# A minibinder against a DUF4221 family protein

The starting design was a 67-residue minibinder that lay along a strand of its target, a DUF4221 family protein from Bacteroidaceae. All structures and binding outcomes here were computed, and none was measured.

Target sequence: KWIPIFYPPIFKEEYDNIAGGYGFSYDYNYKESRLVCGFFGYDSLMVTDDLKHIRWYNAKSRYLKSMKPKLGNPMEGINAIIKLNENPRYWHIMYDKYRNVYYRFAEMPYKLASNESPYDEPKGKEFSVIVLNADFEIIGETKFPGKKYFYKMSFVGREGLYISENNLENPQFDENKLVFTCFKIKNVP

Starting design: LRDYIRSLPGVSRRRHRATSPGDDDTELEQAEYSFTISFEDYAKIAAYLGGRASREEILDLVALAVR

This is the structural model for those sequences.
């Protein structure tokens, strides 16, 4: 049973308390045989080398309040989708095998404008990237502006972390092209 | 492969001034360049590689080729 293993016990006890927030991402450090999982509604990363023993590491964004599962009512149609887009949450965890670090995306709180569809990715939402070293110590965090980047289109390459500029409200947006900007870790020892 | 990628008209790079991406202290800094690839030329590169390369592998190859 993989799903019960990946969720913190508090999530199992509070089955209706996260509006659309049961999602997670993971990445694998092949060199160390290490699975690293981040839950969209929880501050800590779950790490395991053998799928049996679980270790938890703080990976909280300095821009977000501590994340806890929300106790409450069942999701309410479009209102639940609006909450999903406006509430802060974490996104992908990515292992960088070239620099032996991890990147964790954090989505900032956001208020949908009246002309924005809740079914589309908010173009104005800010995000940040938390950088963790191989021991899962946070070494820094970088906040990125809205209306410029499409962080959900990103990859780790040999030269750094690439984040696309394909945000629909970016003045340079071109539907026929992908544009990627490379970001590098400062002061890498 | 590099010469092929560099020959494609929808593949380019753009040089940037070194700036922070946001207003706060940052651990990440913007490299001096970004790269662009058209969807048309992406498809050509994917086909050239026999359909075996992942999206991330193709994009990294493009980034390296235009560097």
């Amino acid at each position: 049973k993989w799903i019960p293993i990946f969720y913190p016990p508090i999530f199992k006890e509070e089955y209706d308390n996260i509006a659309g927030g049961y999602g997670f991402s993971y990445d694998y450090n092949y060199k160390e045989s290490r699975l690293v999982c981040g839950f969209f509604g929880y501050d800590s990363l779950m790490v395991t080398d053998d799928l049996k023993h679980i270790r938890w590491y703080n990976a909280k964004s300095r821009y977000l309040k501590s994340m806890k599962p929300k106790l409450g009512n069942p999701m309410e149609g479009i209102n639940a989708i609006i909450k999903l887009n406006e509430n802060p949450r974490y996104w992908h965890i990515m292992y960088d095998k070239y620099r032996n670090v991890y990147y964790r995306f954090a989505e900032m709180p956001y208020k949908l404008a009246s002309n924005e569809s809740p079914y589309d990715e908010p173009k104005g939402k800010e995000f940040s990237v938390i950088v963790l070293n191989a021991d899962f110590e946070i070494i820094g965090e970088t906040k990125f502006p809205g209306k410029k980047y499409f962080y959900k289109m990103s990859f780790v390459g040999r030269e750094g972390l690439y984040i696309s500029e394909n945000n629909l409200e970016n003045p340079q947006f071109d539907e026929n092209k992908l544009v990627f900007t490379c970001f590098k870790i400062k002061n890498v020892p | 492969l590099r010469d092929y990628i560099r020959s494609l008209p929808g593949v380019s790079r753009r040089r940037h001034r070194a700036t922070s991406p946001g207003d706060d202290d940052t651990e990440l800094e913007q490299a001096e360049y970004s790269f662009t690839i058209s969807f048309e030329d992406y498809a050509k590169i994917a086909a050239y590689l026999g359909g075996r390369a992942s999206r991330e592998e193709i994009l990294d190859l493009v980034a390296l080729a235009v560097r």

Binder residues 27 to 39 formed a ladder of backbone hydrogen bonds with the target stretch from K186 back to N176. Binder L28 sat among target V129, V131, T142, F144 and I185, while binder F35 and the third helix covered target F155, Y162 and F180. The binder's C-terminal end reached target R158 and E159.

Each round mutated the template, meaning the best design so far. Mutated residues are always the binder's, and their contact partners are the target's.

## Round 1: T26->Y, T36->F, L64->Y, R67->W

T26 hydrogen-bonded to target K186, T36 touched K177 and V179, L64 lay against R158 and E159, and R67 formed a salt bridge with E159. The variant was predicted to associate less readily than the template.

F36 kept the same partners, but the salt bridge and position 26's bonds to K186 disappeared. Y26 settled on target I139 and I185, possibly crowding binder E27, which lost packing there.

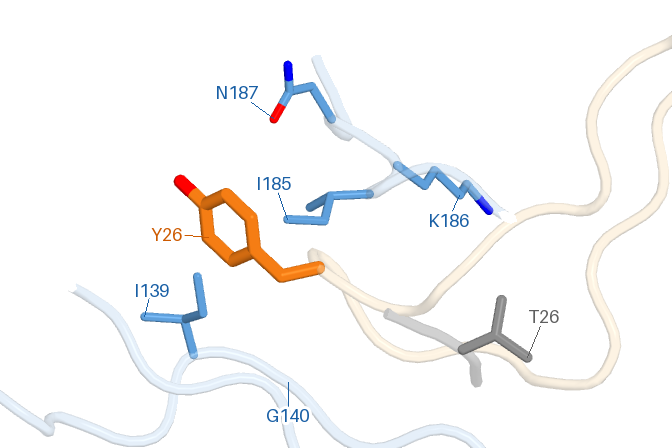
T26->Y near target I139, I185 and K186, with the old binder laid onto the new pose, the old side chain gray, the new one orange and target residues blue. In every panel, a dashed line is a polar contact in that particular model; the text goes by what most predictions agree on, which may be fewer bonds.

## Round 2: E27->D, R67->A

E27 rested on target V131, I139, G140 and I185, and R67 paired with E159. Under these mutations, the modelled interface became neither appreciably stronger nor weaker, and the template stayed.

D27 packed only against G140 but retained its backbone hydrogen bonds, while A67 scarcely reached E159. The lost contacts seemed dispensable in this setting.

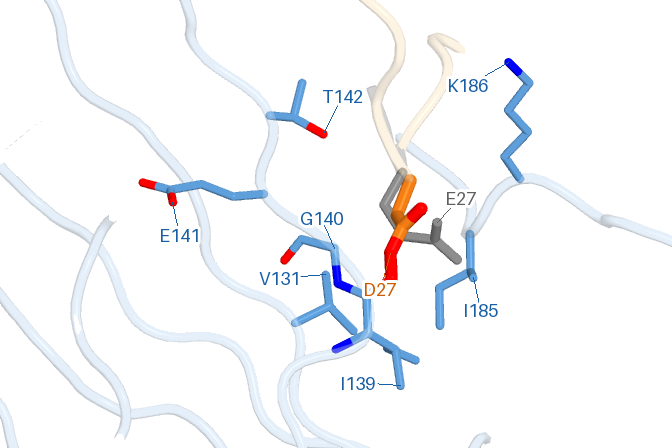
E27->D beside target V131, I139, G140 and I185.

## Round 3: D24->M, A31->L, S34->H, D60->T

D24 had no steady partner, A31 touched target C182 and K184, S34 touched T181, and D60 formed a salt bridge with R158. In this binder, the mutations sharply reduced predicted binding.

The variant could not be placed reliably on the target. Extra bulk along the paired strand or removal of the D60 charge could have been responsible.

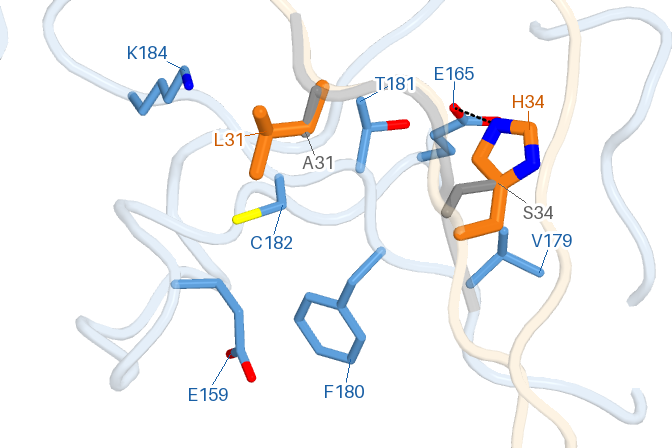
A31->L and S34->H near target T181, C182 and K184.

## Round 4: A31->V, F35->L

A31 lay against target C182 and K184, and F35 nestled among F155, Y162 and F180. The prediction was a regression from the template.

V31 preserved alanine's contacts. L35 held its backbone bond to F180 but lost the aromatic packing, suggesting that leucine was too small to replace the ring.

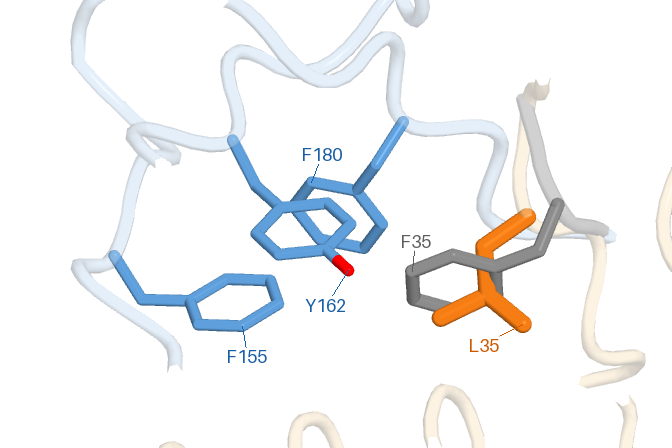
F35->L with target F155, Y162 and F180.

## Round 5: L28->Q, I37->W

L28 occupied the hydrophobic patch around target V129 and F144, and I37 shared a backbone bond with L178. The computed effect was to weaken binding greatly.

No dependable pose emerged. Burying a polar amide in that patch was a plausible cost, although the bulky tryptophan may also have disrupted strand pairing.

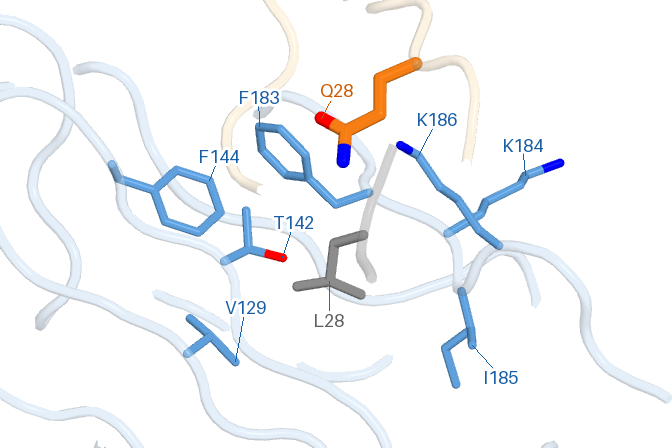
L28->Q near target V129, T142, F144 and I185, with the variant laid onto the earlier design's pose.

## Round 6: T26->S, L64->Q

T26 touched target T142 and hydrogen-bonded to K186, while L64 lay against R158 and E159. In predicted binding, the variant was improved, and it became the template.

S26 kept T142 and the backbone bond to K186, which gained a hydrogen bond from binder S20. Q64 touched only R158. A neutral polar residue may have suited that charged loop better than leucine, but neither mutation was tested alone.

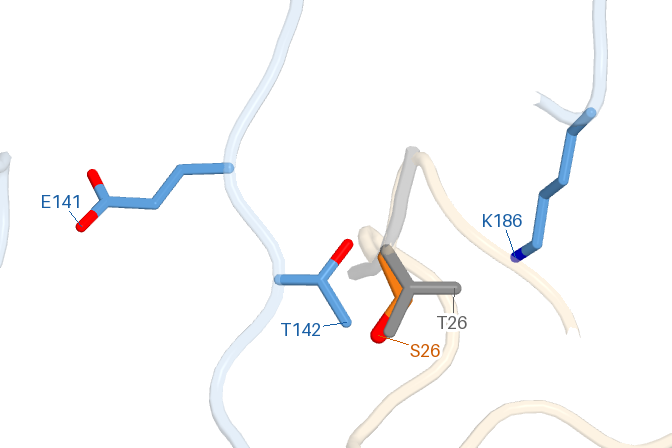
T26->S beside target E141, T142 and K186.

## Round 7: P21->G, E27->S, E29->F, I37->R

P21 rested on target T142, F144 and F183. E27, E29 and I37 made backbone bonds with K186, K184 and L178, respectively. The variant was predicted to associate far less readily than the template.

Its placement was too uncertain to read contacts from. Glycine may have loosened the loop, or arginine's charge may have been unwelcome near target L178.

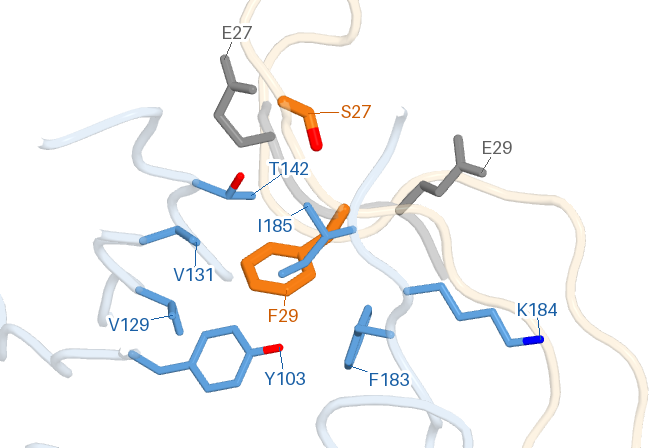
E29->F and E27->S near target V131, T142, K184 and I185.

## Round 8: E29->Q, F35->E, F39->M, A63->M

E29 touched target K186, F35 filled the aromatic patch, F39 spanned E175 to L178, and A63 touched Y162. With these mutations, the modelled interface became much weaker.

Q29 kept its contacts, M39 covered less, and M63 extended to F155 and F180. E35 retained only its backbone bond, and trading a ring for a charge among aromatics was probably the main cost.

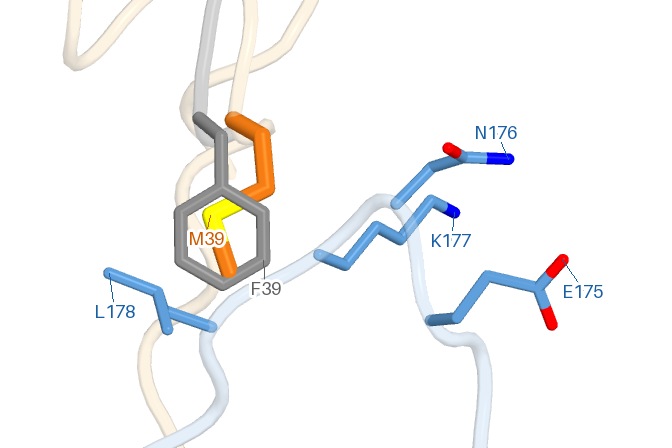
F39->M alongside target E175, N176, K177 and L178.

## Round 9: D24->E, S26->L, E27->F, F35->V

D24 grazed target K186, S26 touched T142, E27 lay on I139 and G140, and F35 met F155, Y162 and F180. Together the mutations greatly reduced predicted binding.

F27 added V131 and I185, but binder P21 lost some packing and V35 no longer reached the aromatic side chains. The result again suggested a need for the ring at position 35.

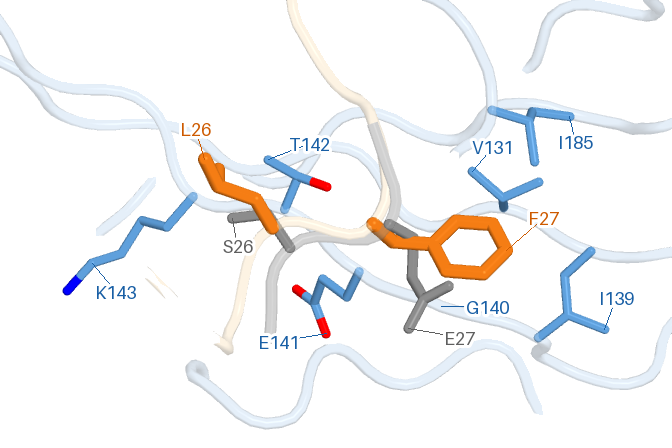
E27->F and S26->L near target V131, I139, T142 and I185.

## Round 10: E27->F, F39->L

E27 lay on target I139 and G140, and F39 stretched from E175 to L178. The prediction showed essentially no change from the template, which was retained.

F27 gained V131 and I185, while L39 gave up E175 and K177 but kept N176 and L178. The effects may have cancelled, or both may have been small.

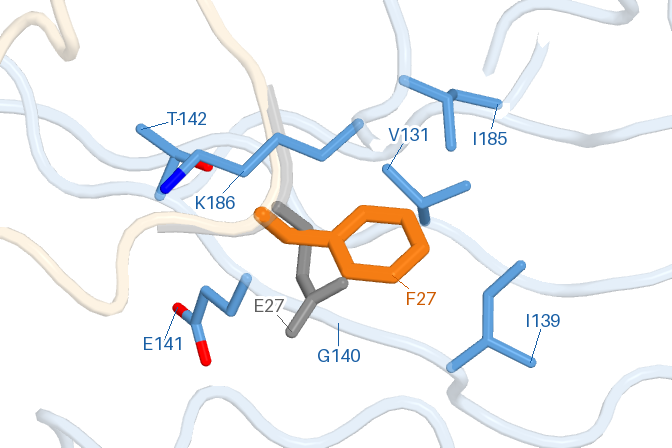
E27->F with target V131, I139, G140 and I185.

## Round 11: S26->T, F39->D, Q64->L, R67->A

S26 touched target T142, F39 covered E175 to L178, Q64 met R158, and R67 paired with E159. The computed effect was to weaken binding.

D39 held only N176, L64 stayed on R158, and T26 and A67 made just glancing contact. Losing hydrophobic cover on L178 may have hurt, but this variant also undid round 6.

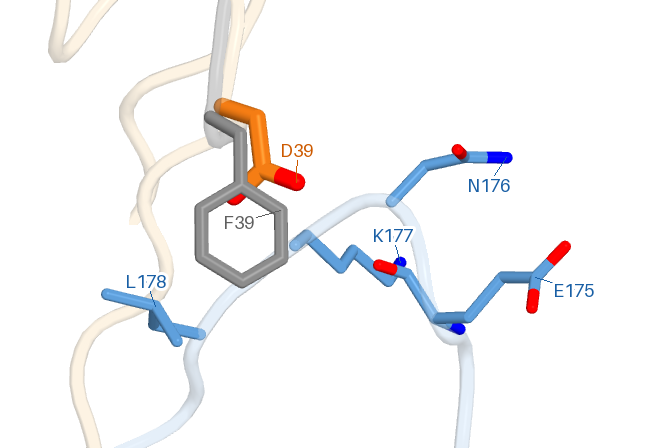
F39->D beside target E175, N176, K177 and L178.

## Round 12: E29->R, I37->D

E29 touched target K186 and paired with the K184 backbone, as I37 did with L178. Predicted binding was severely impaired.

No trustworthy pose was found. Aspartate favors strands much less than isoleucine does and may have unsettled the pairing, though arginine near the target's lysines could also have contributed.

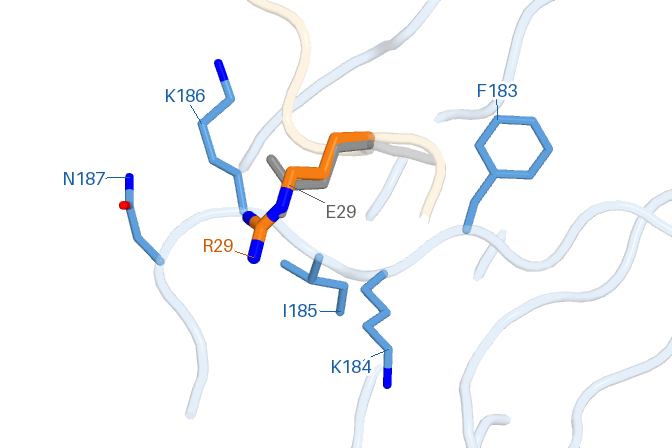
E29->R near target K184, I185 and K186.

## Round 13: D23->E, E27->K, Q30->H, A31->R

D23 brushed target Y63, E27 touched I139 and G140, Q30 touched T181 and F183, and A31 met C182 and K184. The variant was predicted to associate less readily than the template.

E23 reached K143, K27 added V131 and I185, and H30 kept the same partners. R31 formed a salt bridge with E159 but sat close to K184, where repulsion may have outweighed the gains.

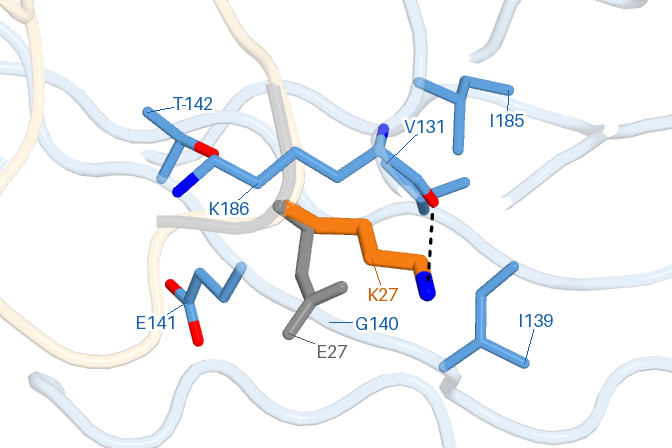
E27->K with target V131, I139, G140 and I185.

## Round 14: R14->P, E27->K, E29->Q, E56->D

R14 formed a salt bridge with target E165, E27 touched I139 and G140, E29 touched K186, and E56 touched F155. The modelled interface came out about as strong as before, so the template stayed.

P14 lost the salt bridge, K27 gained V131 and I185, and Q29 and D56 kept their partners. The bridge was apparently either minor or offset by new contacts.

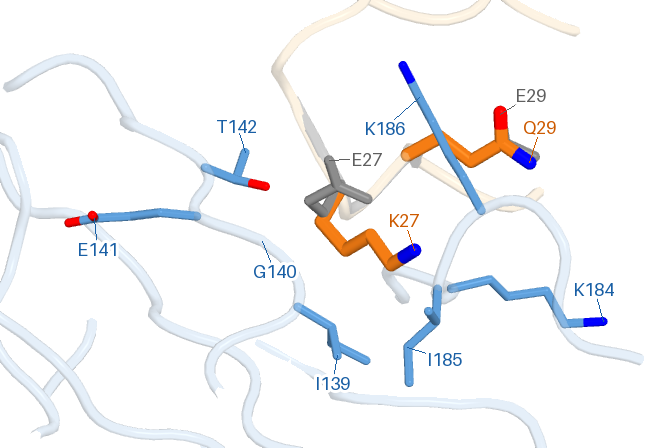
E27->K and E29->Q near target I139, K184, I185 and K186.

## Round 15: L59->F, D60->Y

L59 lay against target F155 and F180, and D60 held R158 through a salt bridge and a hydrogen bond to its backbone. In this binder, the pair reduced predicted binding.

F59 added M153 and L178. Y60 hydrogen-bonded to Y98 and R158 but could not pair charges, a loss that the extra packing perhaps failed to repay.

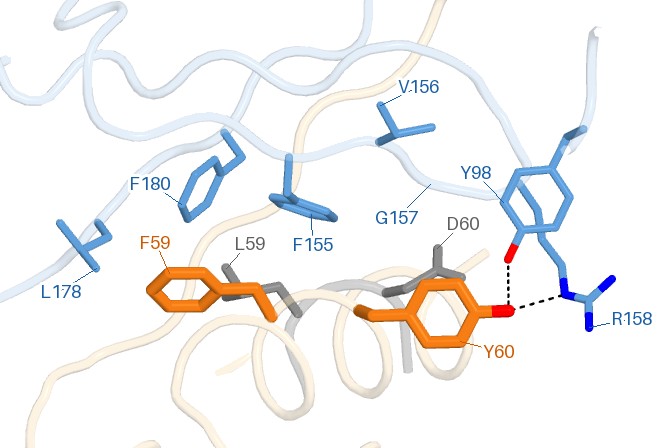
D60->Y and L59->F among target Y98, F155, R158, L178 and F180.

## Round 16: E27->D, Q64->K

E27 rested on target I139 and G140, and Q64 on R158. The prediction was a large regression from the template.

D27 lost I139 but gained a bond to the E141 backbone, and K64 put a positive charge beside R158. Since D27 had been tolerated in round 2, albeit in another background, repulsion was the likelier cause.

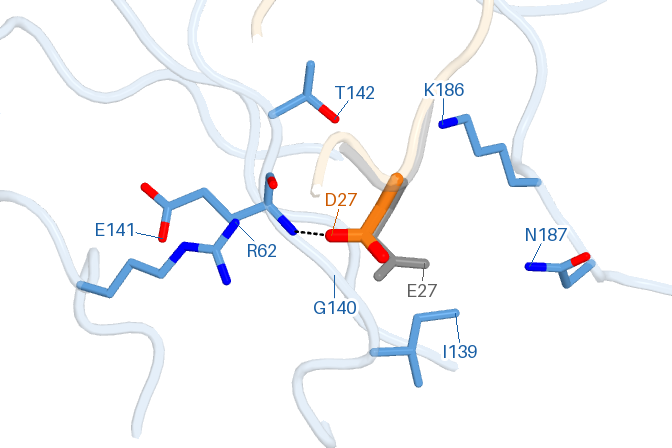
E27->D near target I139, G140, E141 and T142.

## Round 17: E27->F, E29->K, Q30->R, F39->L

E27 touched target I139 and G140, E29 touched K186, Q30 touched T181 and F183, and F39 spanned E175 to L178. The computed effect was to strengthen binding, and this variant became the template.

F27 and L39 made the same contacts as in the neutral round 10, which pointed to K29, R30 or both as the difference in this background. The contacts did not explain why: both kept their old partners, and R30 even approached the like charge of target K148.

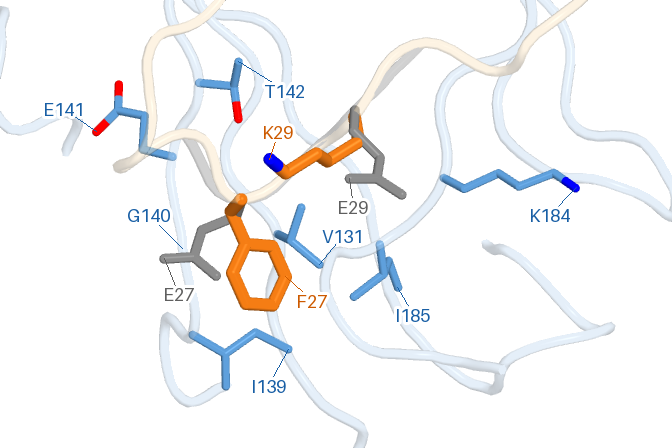
E27->F and E29->K with target V131, I139, K184 and I185.

## Round 18: R14->K, F27->H, E56->Y, D60->T

R14 bonded to target E165 and Q172, F27 covered V131, I139, G140 and I185, E56 touched F155, and D60 paired with R158. In predicted binding, the variant was heavily impaired.

Y56 stayed on F155, but K14 had no steady partner, H27 packed only against G140, and T60 lost R158. These losses probably added up.

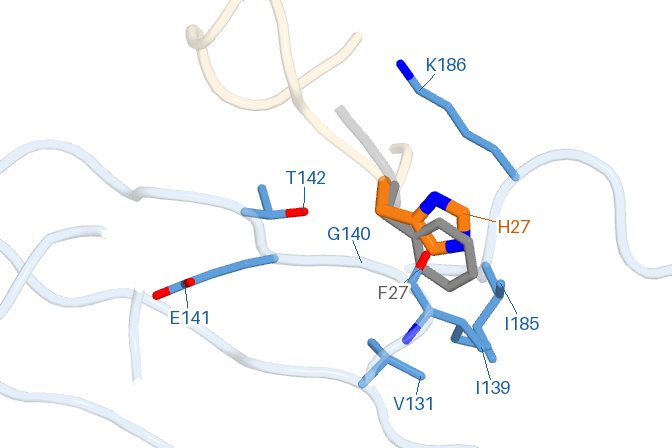
F27->H beside target V131, I139, G140 and I185.

## The final design

The best design came from round 17 and was predicted to bind far better than the start, with a confidently modelled interface. It carried T26->S, E27->F, E29->K, Q30->R, F39->L and L64->Q.

Final sequence: LRDYIRSLPGVSRRRHRATSPGDDDSFLKRAEYSFTISLEDYAKIAAYLGGRASREEILDLVAQAVR

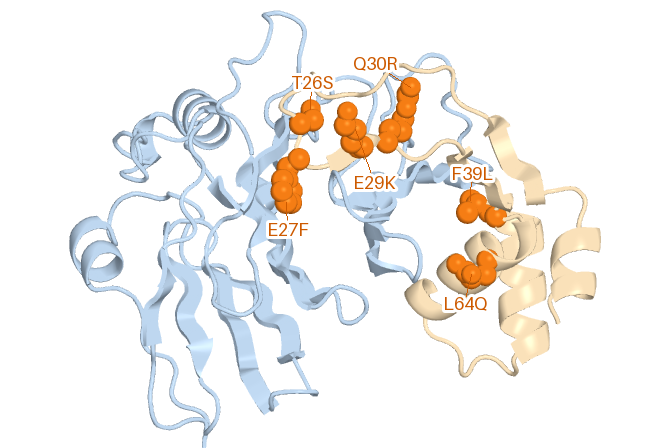
The whole final complex, with the target pale blue, the binder pale orange and side chains that differ from the start as orange spheres.

## What this target wants from a binder

Mutations always came in groups, so preferences at single positions remain inferences. The predictions favored an intact backbone pairing with target N176 to K186, supported by hydrophobic side chains: binder L28 near target V129, binder F35 among target F155, Y162 and F180, and binder I37 and leucine or phenylalanine at 39 beside target L178. Near target R158, they favored an acid at binder position 60 and neutral glutamine at 64, the latter introduced with serine at 26. Binder position 27 tolerated varied side chains, and the best combination joined phenylalanine there with K29 and R30.

The predictions disfavored every variant that replaced binder L28, F35, I37 or D60, or enlarged binder A31. They also argued against a positive charge at binder position 64 beside target R158. Additional contacts alone were a poor guide to stronger predicted binding.